# Substitutions in a minibinder against PTS sugar transporter subunit IIA

The target was PTS sugar transporter subunit IIA from Selenomonadaceae, possibly a single domain of it.

Target sequence: MVYAPVEGELIPLGQVDDEAFASGSLGNGCAIRPTDGTVYAPVSGTVKMVFPTGHAVGIVSTAGMELLIHVGLNTVEMNGAGFHALVSAGQTVQVGVPLLTFDRAKIREAGYDSTVIMVVGNDKDFPPFQMRPSRTVAAMAEAFSF

Starting 89-residue minibinder: MSIEEELIEILKTMEELLEMMREAEREIKENPNKEYQHFNKMLAEVLKRDYPKLKKLFVRLLKEFFKDGGGDGKDGKKIEKFAEKFLKQ

The predicted pose of the binder on its target:
């Protein structure tokens, strides 16, 4: 089970307003329109990398899932403003550990979409993707499984 | 933070993203290890999209900085020379 990394509205990846994510070309997954500004580990594993801007983080799960969590669309253009990474590359994390924070108001005021995107780059190595129904979720609610 | 400092920070971030992108692409080519192959591909694709966005922002801010009379000082000349070298690549 992969858990929702942030509180908000769970939506299918295809509803993301970014064709590279929405098409599944970067892997299958989900997105969340956030109502809070803390991203939690959706799985237990090892942090593979943290973007220098703090808006994206990669994790390899204990099951070998290669995940990317990307906060917002085009938010790299904020050059880290309003983002704070709470973990470092090489760090082992348990599911539910805070990974980063982001300022939703700052993202909105800068004119960006704050949708949190989560994709599994090696989704083809696992059983068929099964997403939970689109709904409002607390952080750590069930999002999808393989 | 002054605009000179903002420009320098963006340029530093661009260098970090470029190095990450090049490393991911090198790992794809030189290490066909299945365990991380998909992560490196995913990372390279995201970075290929993010780097030009930040470069475009940097160029826009640089133009506004010099248009408003910035860059007459020593720090402005350093920014211009460093940026010119970096942007030619």
């Amino acid at each position: 089970m992969v858990y929702a990394p942030v509180e908000g509205e769970l939506i299918p990846l295809g509803q993301v307003d970014d064709e590279a994510f929405a098409s599944g070309s970067l892997g299958n997954g989900c997105a969340i329109r956030p109502t809070d500004g803390t991203v939690y580990a959706p799985v237990s594993g090892t942090v593979k990398m943290v973007f220098p801007t703090g808006h994206a983080v990669g994790i390899v799960s204990t099951a070998g899932m290669e995940l990317l969590i990307h906060v917002g669309l085009n938010t790299v253009e904020m050059n880290g403003a309003g983002f704070h990474a709470l973990v470092s590359a090489g760090q082992t994390v348990q599911v539910g550990v805070p990974l980063l924070t982001f300022d939703r108001a700052k993202i909105r005021e800068a004119g960006y979409d704050s949708t949190v995107i989560m994709v599994v780059g090696n989704d083809k190595d696992f059983p068929p993707f099964q997403m939970r129904p689109s709904r409002t979720v607390a952080a750590m609610a069930e999002a999808f499984s393989f | 933070m002054s605009i000179e400092e903002e420009l320098i920070e963006i340029l530093k971030t661009m260098e970090e993203l470029l190095e990450m992108m090049r490393e991911a692409e090198r790992e794809i080519k030189e290490n066909p290890n299945k365990e991380y192959q998909h992560f490196n591909k995913m990372l390279a694709e995201v970075l290929k999209r993010d780097y030009p966005k930040l470069k475009k922002l940097f160029v826009r801010l640089l133009k506004e900085f010099f248009k408003d009379g910035g860059g007459d000082g020593k720090d402005g000349k350093k920014i211009e020379k460093f940026a010119e070298k970096f942007l030619k690549q």

The site spanned a strand surface, including target K48, M49, V60, E66 and L68, and the surrounding loops and short helices, including target D18, L26, F51, P52, V76, E77 and N79. The binder met it with helix 1, helix 2 and the loop between them. Structures and binding changes alike were computed, not measured in the lab.

## 1. L17K, L47I and D50G

Engineered into the starting design, L17K, L47I and D50G were predicted to loosen binding greatly. Binder L17 in helix 1 had rested on target P52, while L47 and D50 in helix 2 had met target F51 and V76. The variant could not be placed reliably on the target. A charge against proline, a β-branched side chain and a helix-weakening glycine were all plausible causes, and none was tested alone.

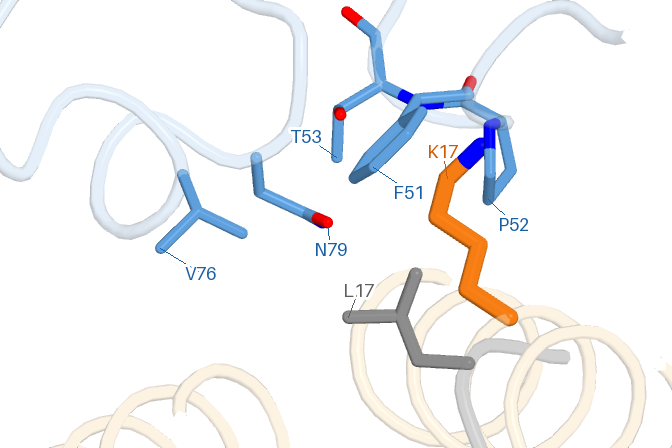
L17K overlaid on the earlier pose near target F51, P52 and T53, with the old side chain gray, the new one orange and target residues blue. Here and below, any dashes link polar atoms that lie close in one sampled model; the description keeps to bonds found in a majority of the models.

## 2. E16Q, M20E and E35I

The E16Q, M20E and E35I variant was predicted to bind far less strongly. In binder helix 1, E16 had touched target P52, and M20 had covered target F51 and P52. Binder E35, in the loop, had no steady partner. No dependable bound arrangement emerged, so the loss could not be traced to one substitution.

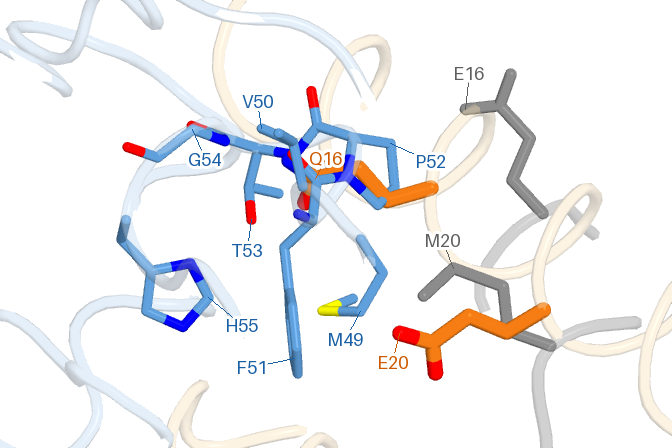
M20E and E16Q overlaid on the earlier pose near target M49, F51 and P52.

## 3. E9Q

E9Q gave no appreciable change in predicted binding. This helix 1 position only grazed target N79, whether as glutamate or glutamine, suggesting that its charge mattered little. The starting design was retained.

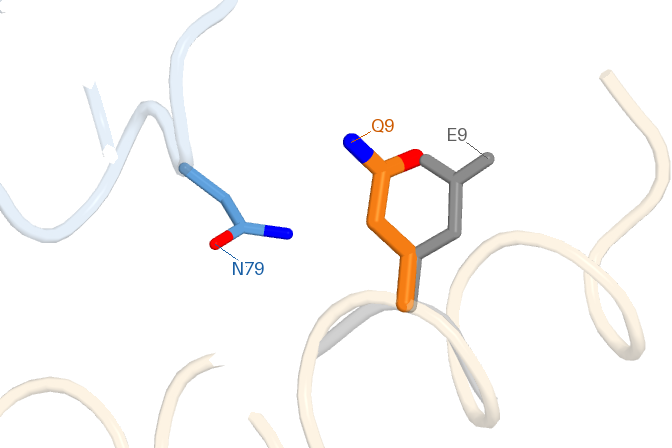
E9Q beside target N79.

## 4. E35D, L43I and V46R

E35D, L43I and V46R left the binder weaker in the prediction. In helix 2, binder L43 and V46 had both lain against target F51. I43 kept only target M49, while R46 reached target F21 and H70 and formed a salt bridge with target D18, which binder R49 lost. Binder D35 brushed target E66, and binder Y36 and H38 gained backbone hydrogen bonds to it. These gains may not have offset the reduced nonpolar cover on target F51.

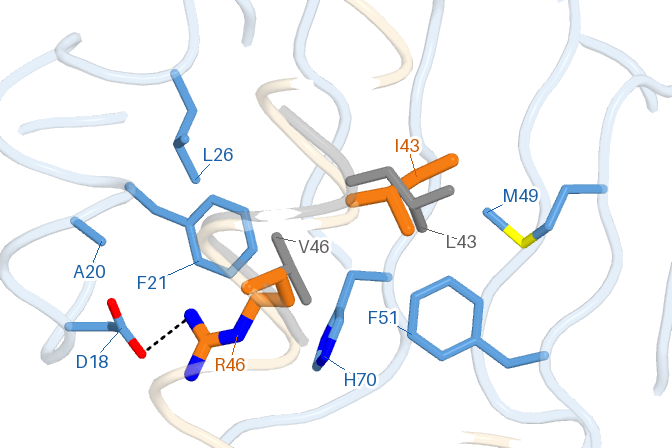
V46R and L43I near target D18, F21, M49, F51 and H70.

## 5. M42I, G71V and A83L

Computed affinity following M42I, G71V and A83L was essentially unchanged. Binder I42 in helix 2 met target L68 and G121 as methionine had, so either hydrophobic side chain appeared to fit. Binder positions 71, in a loop, and 83, in helix 3, remained without steady target contact. Binder H38 gained a backbone hydrogen bond to target E66, with no evident benefit.

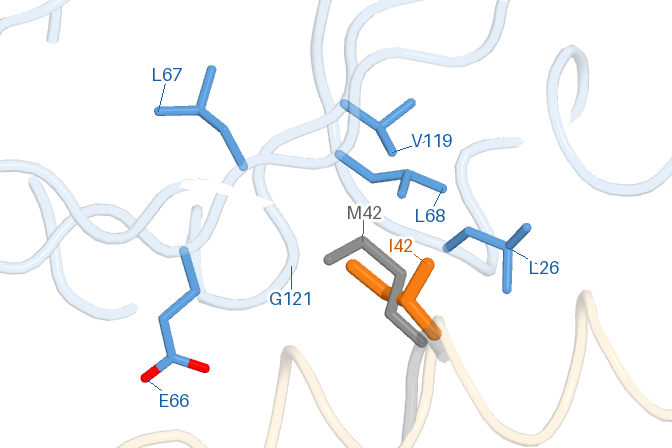
M42I near target L26, L68 and G121.

## 6. M20E

Introduced alone, M20E preserved predicted binding. The helix 1 side chain left target F51 and P52 and settled against target M49, perhaps because glutamate is long enough to pack its stem while exposing its charge. M20E was therefore insufficient to explain variant 2, which must also have involved E16Q, E35I or both.

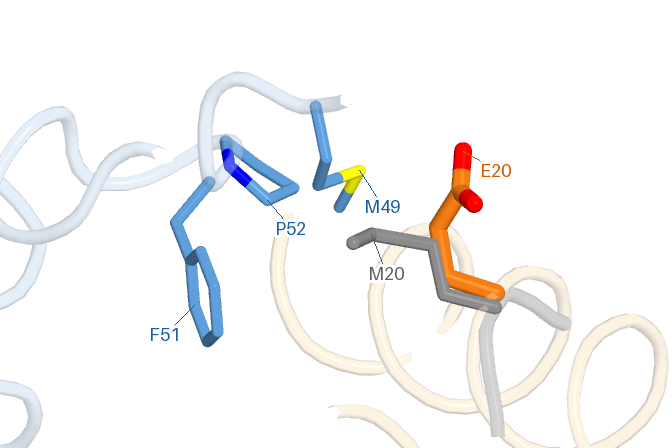
M20E near target M49, F51 and P52.

## 7. E16D

The E16D variant was expected to bind about as strongly as the starting design. Aspartate kept the negative charge and still lay against target P52, so the extra reach of glutamate seemed unnecessary at this helix 1 position.

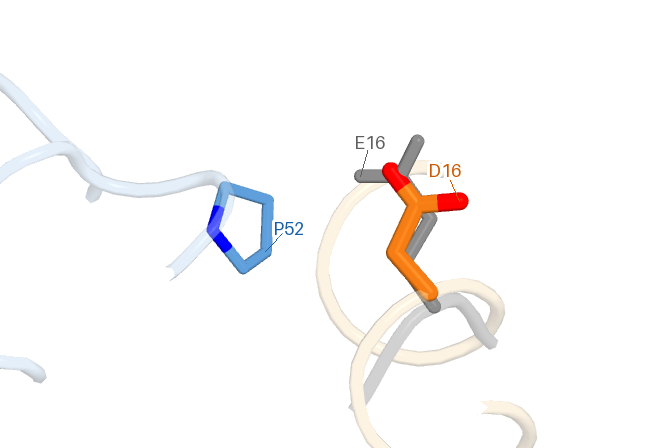
E16D beside target P52.

## 8. I10P

I10P produced a worse binder in the prediction. Binder I10 had packed against target N79, which proline scarcely reached. New contacts joined binder T13 to target P52, binder L54 to target N79 and the binder Y36 backbone to target E66. Proline lacks a backbone amide hydrogen and may have distorted helix 1, besides offering less packing surface.

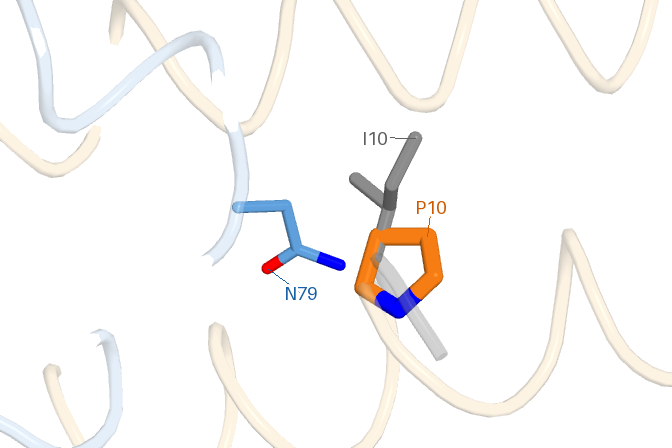
I10P beside target N79.

## 9. L54W

L54W left the binder much weaker by computation. Binder L54 in helix 2 had sat against target V76, and with tryptophan the complex had no trustworthy pose. The indole ring was probably too bulky for the space beside this short target helix.

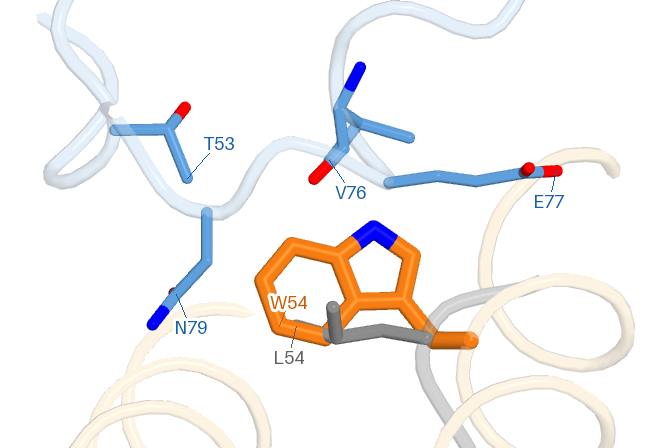
L54W near target T53, V76, E77 and N79.

## 10. F39K

Predicted affinity following F39K was far lower. Binder F39, early in helix 2, had packed among target K48, M49, G58 and E66, with a backbone hydrogen bond to E66. The variant found no reliable placement. Despite the nearby glutamate, this patch of strand probably offered mainly nonpolar surface, where burying a charge would be costly.

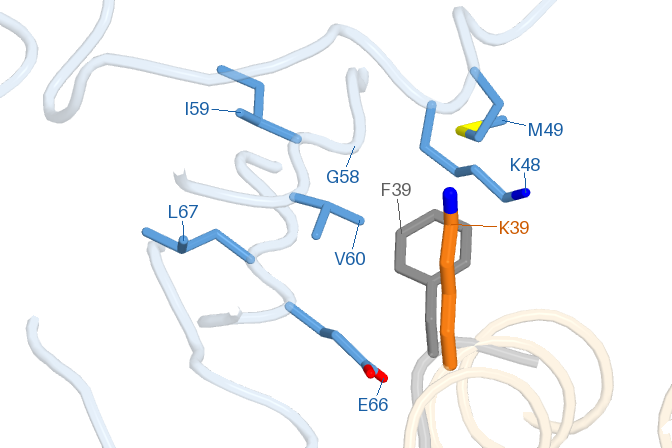
F39K overlaid on the earlier pose near target K48, M49, G58 and E66.

## 11. F39L

Engineered into the starting design, F39L was predicted to tighten binding. Leucine kept the packing against target K48, M49, G58 and E66, along with the backbone hydrogen bond. Binder H38 added its own backbone bond to target E66, although that bond had brought no overall gain in variants 4 and 5. A smaller hydrophobic side chain may have let the helix seat more comfortably. This variant became the best design so far, and F39L was carried forward.

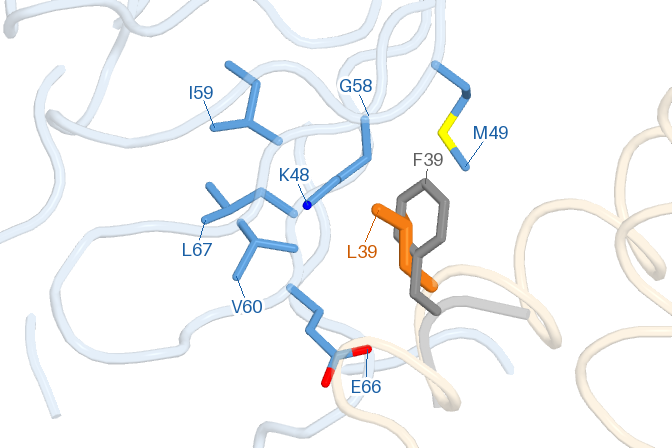
F39L near target K48, M49, G58 and E66.

## 12. E9Q, M20Q and R49K

The E9Q, M20Q and R49K variant was predicted to bind less strongly than the best design so far. Binder Q9 again grazed target N79. Binder Q20 left target F51 and P52 for target M49 and a hydrogen bond to the target V50 backbone, and binder L47 replaced L39 against M49. In helix 2, binder K49 lost arginine's salt bridge to target D18 and only brushed target A20. Since E9Q and a polar residue at binder position 20 had been tolerated earlier, the lost bridge was a plausible but unisolated cause.

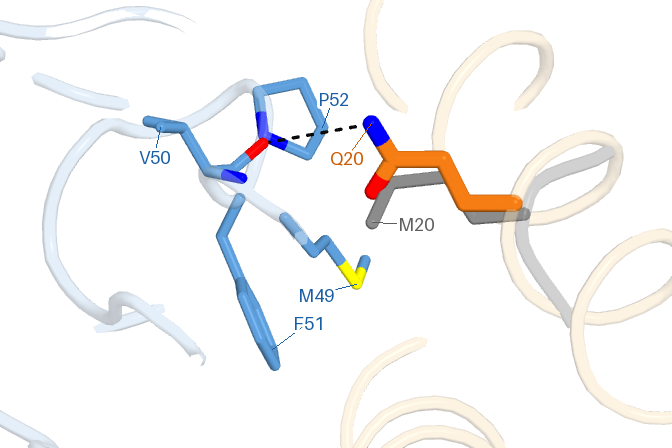
M20Q near target M49, V50, F51 and P52.

## 13. I10M

I10M brought no real change in modelled binding and was not kept. Methionine packed against target N79 as isoleucine had, although binder L54 lost contact with target V76. Together with I10P, this suggested that the position needed a sizeable, helix-compatible side chain more than a specific shape.

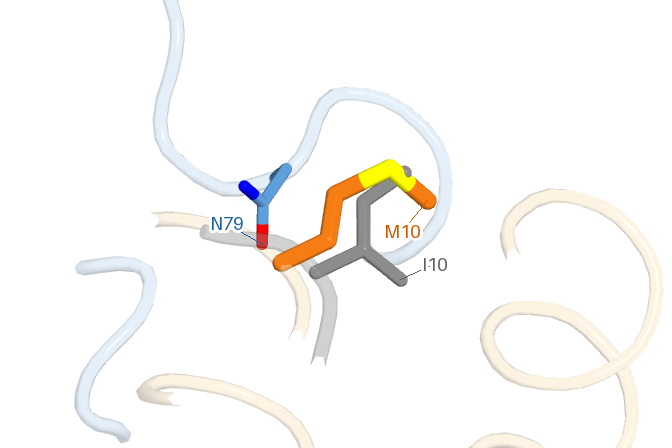
I10M beside target N79.

## 14. K53F

K53F left a binder expected to be weaker. Binder K53 in helix 2 had hydrogen-bonded to target N74 and lain along target V76 and E77. Phenylalanine touched target N74 and E77 but lost the hydrogen bond and the V76 contact, while binder V46 gained target F21. This polar, acidic edge of the site probably suited a flexible, positively charged donor better than an aromatic ring.

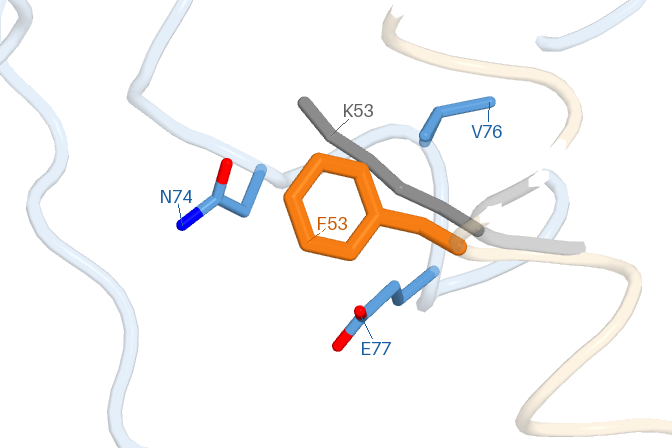
K53F near target N74, V76 and E77.

## 15. E9L

Computed affinity following E9L was about the same. Leucine made only the glancing contact with target N79 seen for glutamate and glutamine, so the position seemed too peripheral to profit from added hydrophobicity.

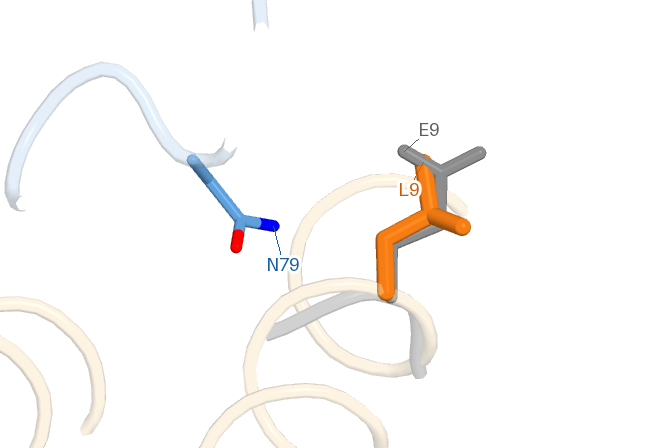
E9L beside target N79.

## 16. Q37I, E45T and L57V

Engineered into the best design so far, Q37I, E45T and L57V tightened predicted binding. All three lay in helix 2. Binder I37 kept the backbone hydrogen bond to target E66, T45 stayed against target L26, and V57 packed on target E77, which L57 had by then only grazed. Binder K53 added packing against target N74, and binder L54 shifted from target V76 to N79. Removing a charge beside target L26 may have helped, but the individual contributions were not separated. All three were carried forward in the new best design so far.

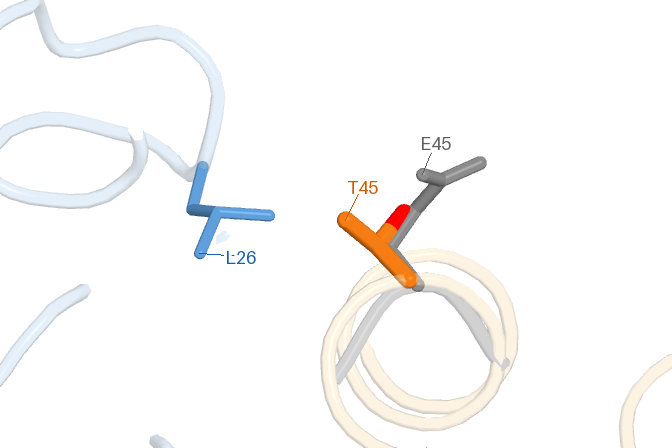
E45T beside target L26.

## 17. E9A, L39R and V46A

The E9A, L39R and V46A variant was predicted to bind less strongly. Binder A9 remained marginal to target N79. Binder R39 kept only packing against target E66, losing target K48, M49 and G58 and its backbone hydrogen bond; binder H38 lost its bond too. Binder A46 scarcely reached target F51 and L68, and binder M20 and L43 also left F51. New contacts, including a hydrogen bond from binder D50 to target H55, did not compensate. The loss was consistent with poorer nonpolar packing at binder position 39, 46 or both.

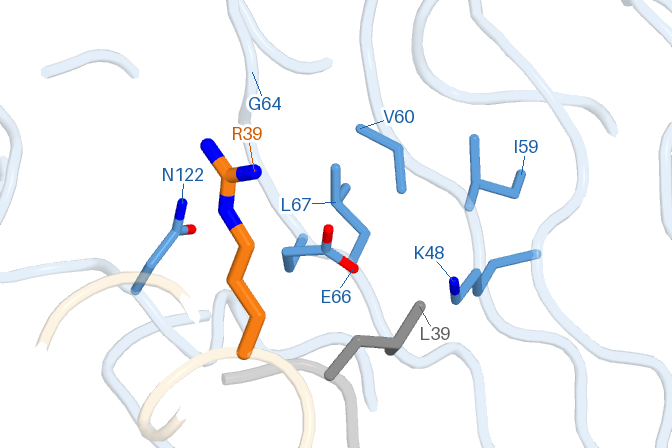
L39R near target K48, V60 and E66.

## Final design

The overall best was variant 16, carrying Q37I, F39L, E45T and L57V. It was predicted to bind far better than the starting design, with a confidently modelled interface.

Final sequence: MSIEEELIEILKTMEELLEMMREAEREIKENPNKEYIHLNKMLATVLKRDYPKLKKVFVRLLKEFFKDGGGDGKDGKKIEKFAEKFLKQ

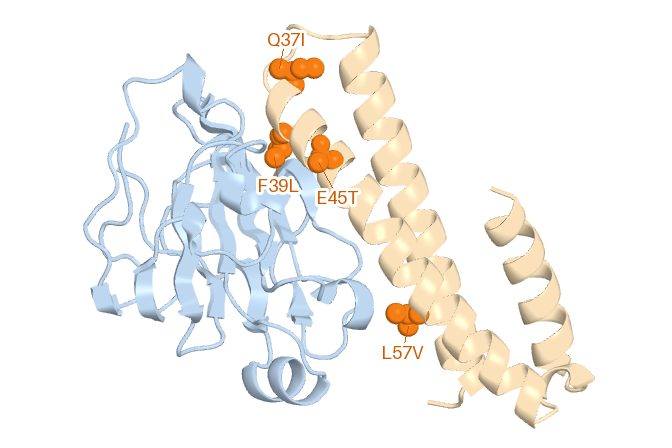
The final complex, with the target pale blue, the binder pale orange and the side chains that differ from the start as orange spheres.

## What the target wants from a binder

The predictions favored an interface carried mainly by helix 2. Binder position 39 needed a hydrophobic side chain against target K48, M49 and G58: leucine surpassed phenylalanine, and variants with lysine or arginine fared worse. The backbone of binder residues 37 to 39 hydrogen-bonded to target E66. Binder L43, V46 and L47 covered target F51, and L17 met target P52. These appeared worth preserving, although they were only changed in combinations. Methionine or isoleucine served at binder position 42.

At the edges, the predictions favored binder K53 as a donor to target N74, a moderately sized L54 and, less certainly, R49 paired with target D18. Binder I37, T45 and V57 were favored as a set. Helix 1 was more permissive, accepting glutamine or leucine at position 9, methionine at 10, and, singly, aspartate at 16 or glutamate at 20. The changes to avoid were a positive charge at binder position 39, proline at 10, phenylalanine at 53, tryptophan at 54 and combinations that stripped helix 2 packing from target F51.